A helical minibinder against a Thermocrispum ANTAR domain-containing protein

The starting design was a 94-residue, three-helix minibinder lying along the long N-terminal helix of its target, an ANTAR domain-containing protein from Thermocrispum. All structures and binding outcomes here were computed, and none was measured in an assay.

Target sequence: MPRSREAELLKTVQHYKTLSEQLQHALESRIAIEQAKGILSERYRITVDEAFQLLRSYCRAHNLKIADAARALTVRPEKPTAPTGHAVA

Starting binder sequence: SSFKSIRNLLIKMLLKKAIEAFTEIMVKGAAKILESGEDSEKELRAFIEAFKGFLEFLVKIMRLLDDDDDDDEEDEEEERVARRLRRLRRRRRR

The predicted pose of the binder on its target:
């Protein structure tokens, strides 16, 4: 097989790999949002639908993407305790 | 409902694993075909067609799983992929 044809076919494989990665990212975002809804629902004793509205409202107020906020909930602690000792005000 | 939500979550997690596994197989398979040094064009085209067909099938499944919330900007990415797959497969067959 000529090198030019090989390069063209590899480029096509890379194109579909990129599309696959975009689909994976879309699924990851959806999974993270569903998990975050579950975490908020359990933590605050609210429904999954109420948890979604809480998450959406928070994101709108802070100009965040819902998927990014959801990932933060599923990977990191809800809130770090700030150890700053500068309350000397 | 929470039952429908849980079912759809599990199916999405399965689809994610399936996409990851199939993509790895296709990329590694393409590399292996090229490394063989045989007349690999026919086999590589077959891999590309399988890859395209699988992605088209997955997009159809993901659409069936949507729970019709109108706020899903995340769905835009999957819709863009669906459009691009249709263009590549049927747009200019020539």
């Amino acid at each position: 097989m000529p090198r030019s044809r090989e390069a063209e076919l590899l480029k096509t494989v890379q194109h579909y790999k990129t599309l696959s990665e975009q689909l994976q990212h879309a699924l990851e975002s959806r999974i993270a949002i569903e998990q975050a809804k579950g975490i908020l629902s359990e933590r605050y004793r609210i429904t999954v639908d109420e948890a979604f509205q809480l998450l959406r409202s928070y994101c709108r107020a802070h100009n965040l993407k819902i998927a990014d906020a959801a990932r933060a909930l599923t990977v990191r602690p809800e809130k770090p305790t700030a150890p700053t000792g500068h309350a000397v005000a | 409902s929470s039952f429908k939500s849980i079912r759809n979550l599990l199916i999405k997690m399965l689809l994610k694993k399936a996409i990851e596994a199939f993509t790895e197989i296709m990329v590694k398979g393409a590399a292996k075909i090229l490394e063989s040094g045989e007349d690999s064009e026919k086999e590589l085209r077959a891999f590309i067609e399988a890859f395209k067909g699988f992605l088209e099938f997955l997009v159809k499944i993901m659409r069936l799983l949507d729970d019709d919330d109108d706020d899903d900007e995340e769905d835009e990415e999957e819709e863009r992929v669906a459009r691009r797959l249709r263009r590549l497969r049927r747009r200019r067959r020539r």

Binder helices 1 and 2 ran along the target helix, covering Leu9, Val13, Tyr16, Leu23, Leu27 and Ile31, while helix 3 flanked it from His15 to Ile33. Binder Glu41 paired with target Arg5 at one end, and binder Asp66 and Asp75 with target Arg30 toward the other. Each design carried one new binder mutation and was compared with the baseline, the best design up to that point.

1. The binder was altered by p.Leu44Lys, at a helix 2 leucine that rested on target Leu9. Its predicted grip loosened, and the model could no longer place it reliably. Lysine may have suffered from bringing a positive charge near target Arg5.

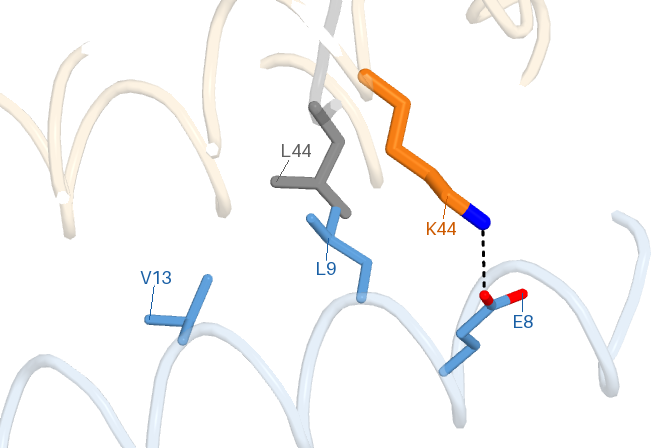
The p.Leu44Lys mutation beside target Glu8, Leu9 and Val13, with the old side chain gray, the new one orange and target residues blue. Each close-up shows one of several predicted models, with close polar atoms joined by dashes; the text follows the consensus of the predictions, so the two can differ.

2. In helix 1, p.Ile19Lys replaced an isoleucine lying against target Gln24. According to the model, this greatly diminished binding, and no dependable pose emerged. A charge was probably hard to accommodate so near target Leu23 and Leu27.

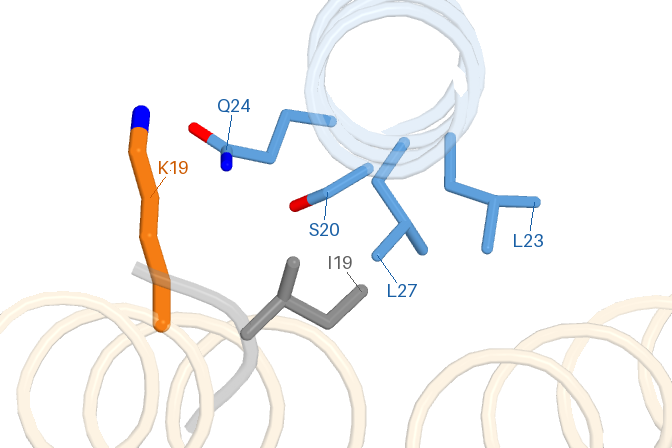
The p.Ile19Lys variant laid onto the earlier design's pose, with target Ser20, Leu23, Gln24 and Leu27.

3. Leu34 of binder helix 1 touched target Glu6 and Leu10. Where p.Leu34Met was made, predicted affinity was essentially preserved. Methionine kept both contacts, as a similarly sized hydrophobe might. Binder Leu9 also reached target Gln35, and binder Lys12 paired with target Glu34, but the baseline stood.

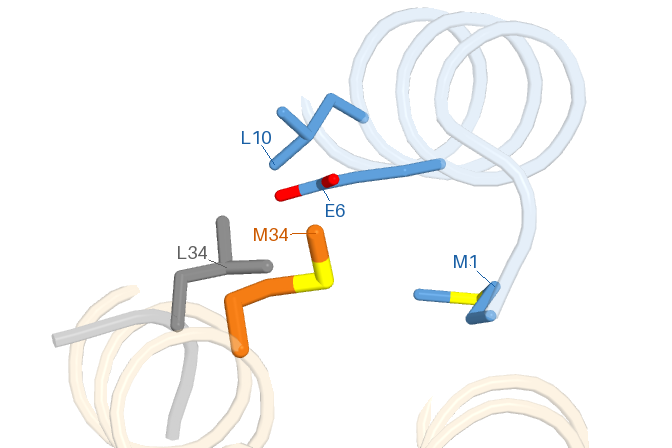
The p.Leu34Met mutation with target Met1, Glu6 and Leu10.

4. The p.Glu41Met mutation replaced the helix 2 glutamate that touched target Met1, Arg5 and Leu9 and formed a salt bridge with that arginine. Compared with the baseline, this binder showed a large loss of predicted affinity. Its placement became uncertain, plausibly because methionine could not balance the arginine's charge.

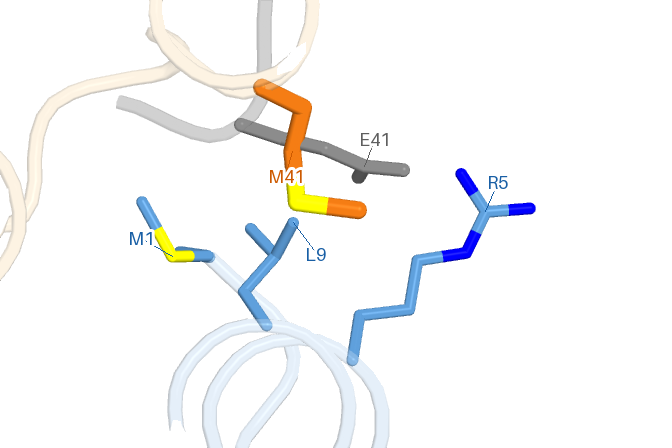
The p.Glu41Met mutation with target Met1, Arg5 and Leu9.

5. In helix 3, p.Val81Leu enlarged a valine that met target Leu19, Gln22 and Leu23. For predicted binding it was about neutral, and it was not kept. The leucine made no lasting contact, and binder Glu74 and Asp75 lost their contacts with target Ile33 and Arg30, respectively. This part of helix 3 apparently contributed little.

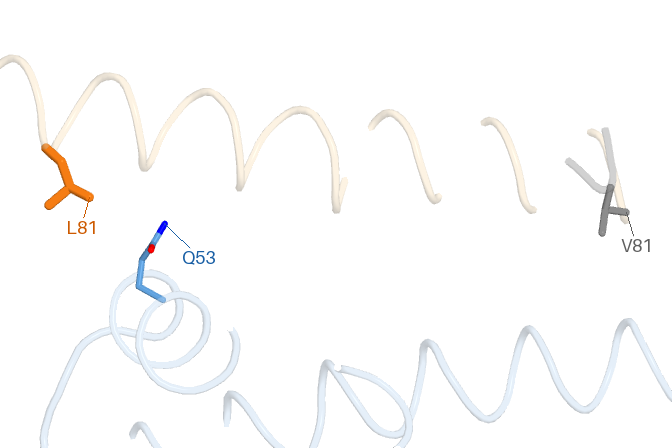
The p.Val81Leu mutation with target Gln53, the old binder laid onto the new pose.

6. Next came p.Asp75Asn, neutralizing a helix 3 aspartate that formed a salt bridge with target Arg30. The result was a tighter predicted binder, which became the baseline. The asparagine had no persistent partner, and binder Glu74 left target Ile33, so the contacts did not explain the gain. Removing a charge from a very acidic stretch may have eased repulsion within the binder.

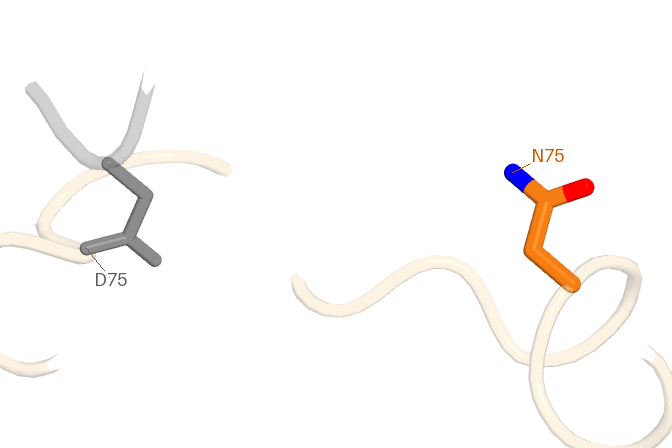
The p.Asp75Asn mutation, the old binder laid onto the new pose, with no target residue close enough to draw.

7. The binder was altered by p.Met13Arg, where a helix 1 methionine leaned on target Ile31. Its modelled grip stayed much as it was, and so did the baseline. Arginine still touched Ile31, presumably through its aliphatic stem, and binder Glu74 picked up a contact with target Arg30.

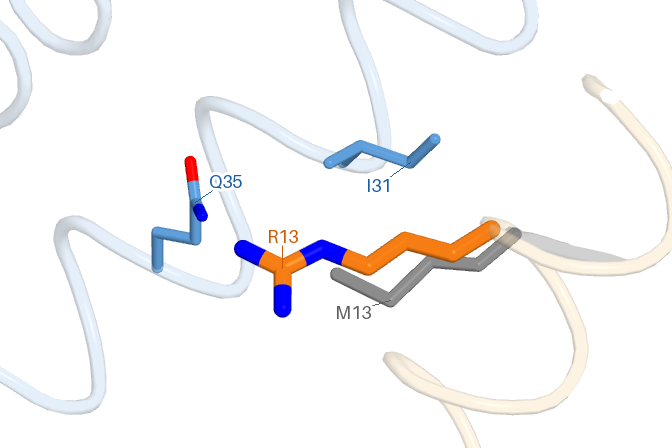
The p.Met13Arg mutation with target Ile31 and Gln35.

8. In helix 2, p.Met62Tyr put a ring in place of a methionine spanning target Leu23 and Leu27. The model indicated sharply diminished binding. Tyrosine kept Leu27 and hydrogen-bonded to target Arg30, but both it and binder Val59 lost Leu23, while binder Ile19 gained target Ser20 and Leu23. The rigid ring probably disturbed a fit that the new contacts could not repay.

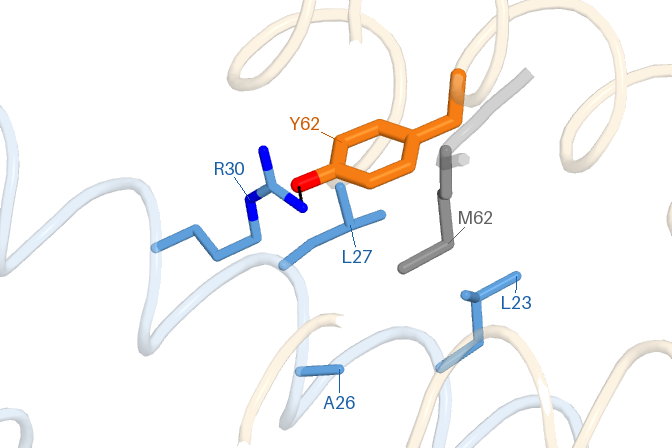
The p.Met62Tyr mutation with target Leu23, Ala26, Leu27 and Arg30.

9. In this baseline, binder Glu41 touched target Met1 and held its salt bridge to target Arg5. With p.Glu41Leu, predicted affinity fell steeply and the model settled on no trustworthy arrangement. A branched hydrophobe evidently replaced the carboxylate no better than methionine had.

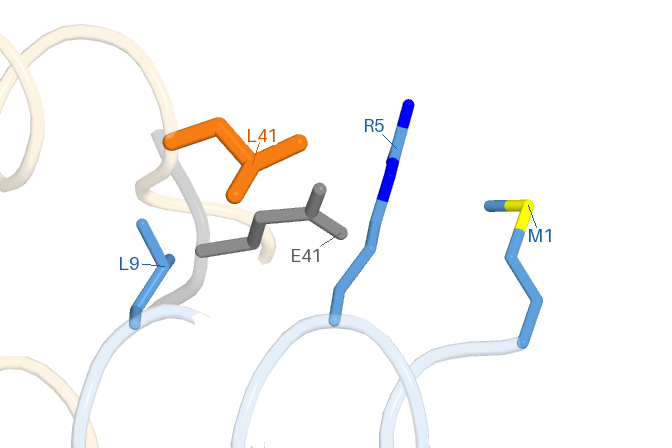
The p.Glu41Leu mutation with target Met1, Arg5 and Leu9.

10. The p.Leu15Asn mutation changed a helix 1 leucine that only grazed target Leu27. Relative to the baseline, the binder showed a severe loss of predicted affinity and could not be docked with confidence. So small a contact hardly explained this. The leucine may have supported the binder's own fold, and asparagine is both polar and a poor helix former.

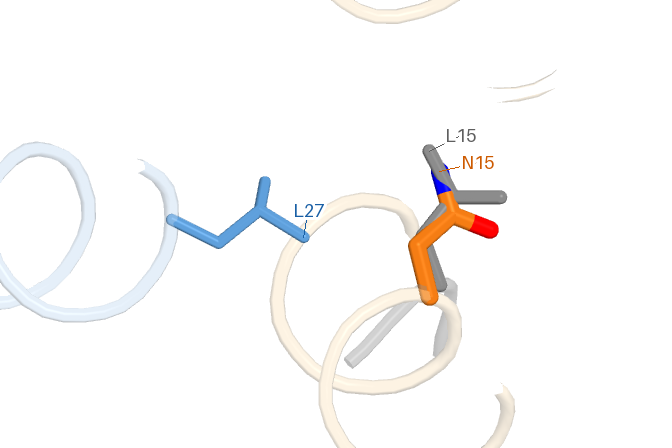
The p.Leu15Asn mutation with target Leu27.

11. The p.Glu41Met mutation returned, now on the Asn75 background, again removing the glutamate that met target Met1 and Arg5. For predicted binding it was strongly detrimental, leaving the pose unresolved. The result on both backgrounds suggested a real need for an acid near Arg5.

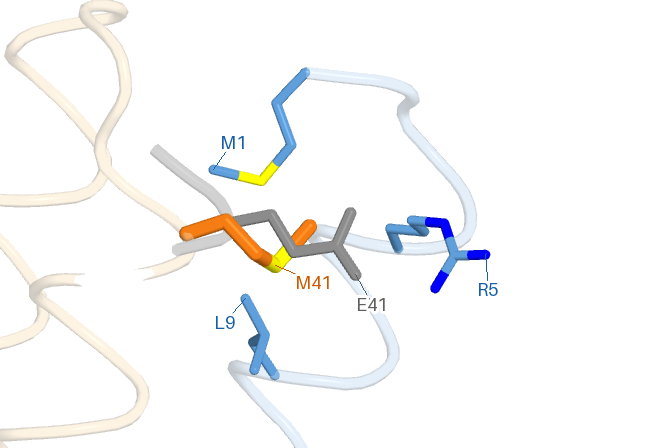
The p.Glu41Met mutation on the Asn75 background, with target Met1, Arg5 and Leu9.

12. Under evaluation next was p.Ser5His, at a helix 1 serine that scarcely reached target Glu34. This binder was predicted to be tighter than the baseline and replaced it. Histidine hydrogen-bonded to both the side chain and backbone of Glu34 and lay against target Val48. Its longer, polar ring seemed to bridge a gap that serine left open.

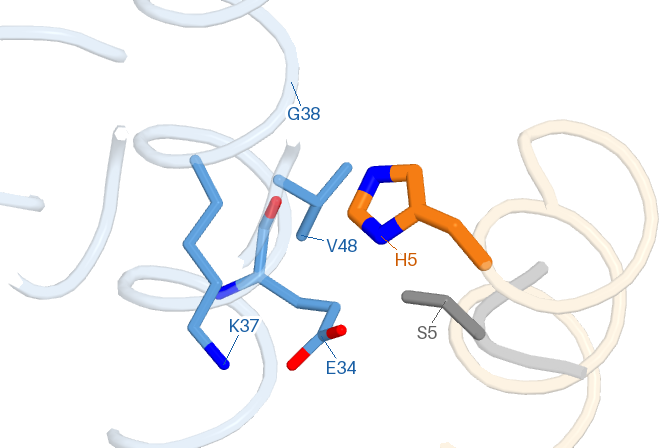
The p.Ser5His mutation with target Glu34, Lys37, Gly38 and Val48.

13. The binder was altered by p.Thr23Tyr, at a helix 1 threonine that touched target Lys17 and hydrogen-bonded to target Ser20. Its predicted grip loosened drastically, and no convincing complex formed in the model. Tyrosine was probably too bulky where the helices approached so closely, and its hydroxyl too distant to keep the bond.

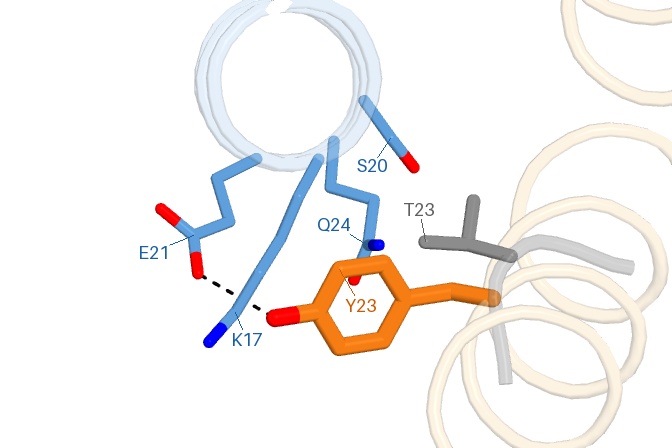
The p.Thr23Tyr mutation with target Lys17, Ser20, Glu21 and Gln24.

14. In helix 1, p.Lys16Arg exchanged a lysine stretched across target Leu27, Glu28 and Ile31. The model suggested little effect on binding, and the baseline was retained. Arginine, likewise long and positive, kept all three contacts. Binder Glu74 gained a contact with target Arg30, while binder Met62 lost a backbone hydrogen bond with it.

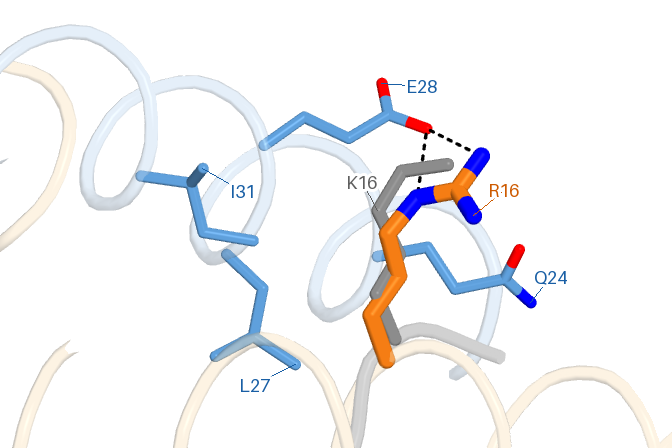
The p.Lys16Arg mutation with target Gln24, Leu27, Glu28 and Ile31.

15. Binder Lys12, in helix 1, touched target Leu27 and Ile31 and by now formed a salt bridge with target Glu34. Where p.Lys12Phe was made, predicted affinity climbed, giving a new baseline. The ring covered target Leu27, Arg30, Ile31 and Glu34. Binder Ile19 also gained target Ser20 and Leu23, and binder Phe51 gained Ser20. Burying this largely nonpolar patch was apparently worth more than the salt bridge.

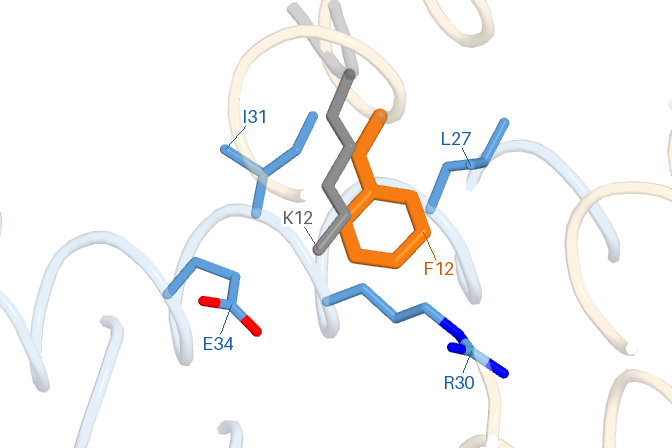
The p.Lys12Phe mutation with target Leu27, Arg30, Ile31 and Glu34.

16. The p.Leu44Glu mutation placed an acid where the binder's leucine met target Leu9. Against the baseline, predicted affinity hardly changed, and the mutation was not adopted. Glu44 took over the salt bridge to target Arg5 from binder Glu41. Binder Ile33 and Leu34 closed onto Leu9, and binder Gly37 made a backbone hydrogen bond with target Met1. Given the earlier lysine result, the sign of the charge seemed to matter here.

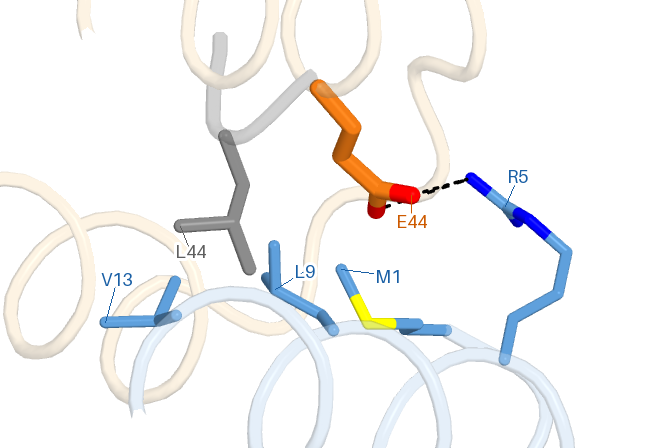
The p.Leu44Glu mutation with target Met1, Arg5, Leu9 and Val13.

17. In helix 1, p.Ile6Arg changed an isoleucine with no regular partner on the target. For predicted binding it was roughly neutral, and the baseline held. Arginine found no partner either, consistent with a position outside the interface, although binder Lys16 gained a salt bridge with target Glu28.

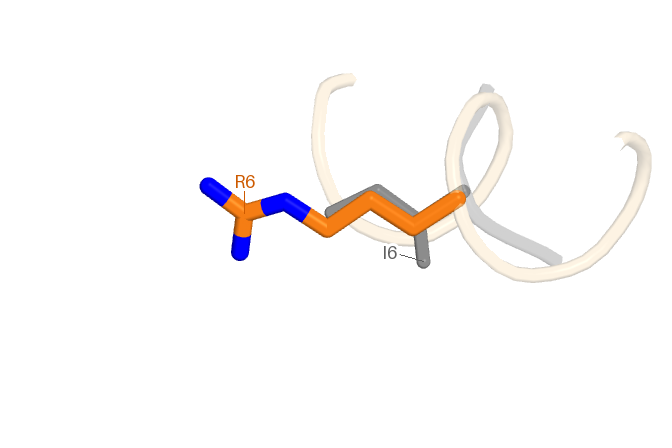
The p.Ile6Arg mutation, with no target residue close enough to draw.

The best design overall was design 15, carrying p.Ser5His/p.Lys12Phe/p.Asp75Asn. It was predicted to bind far better than the start, with a confidently modelled interface in which binder Asn75 now hydrogen-bonded to target Arg30.

Final binder sequence: SSFKHIRNLLIFMLLKKAIEAFTEIMVKGAAKILESGEDSEKELRAFIEAFKGFLEFLVKIMRLLDDDDDDDEENEEEERVARRLRRLRRRRRR

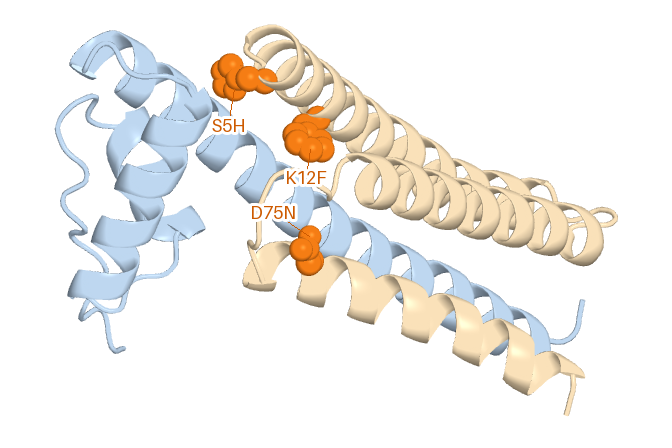
The whole final complex, with the target pale blue, the binder pale orange and the side chains that differ from the start as orange spheres.

For this target, the predictions favored nonpolar coverage of the long helix, with polar partners at both ends. On the binder, that meant an aromatic ring at 12 over target Leu27 and Ile31, a hydrogen-bonding histidine at 5 beside target Glu34, and an acid near target Arg5, normally Glu41. The middle favored hydrophobes at 15 and 19, a small hydroxyl-bearing residue at 23 facing target Ser20, and flexible methionine at 62. Neutral asparagine was preferred to aspartate at 75. Binder Ile48, Phe51 and Leu55 surrounded target Tyr16 but were never varied, while positions 6, 13, 16, 34 and 81 tolerated the substitutions tried.

The changes to avoid, by these predictions, were a hydrophobe replacing Glu41, lysine at 19 or 44, asparagine at 15, and tyrosine at 23 or 62. An extra hydrogen bond or salt bridge did not by itself ensure better predicted binding, and two of the three retained mutations gave up a salt bridge.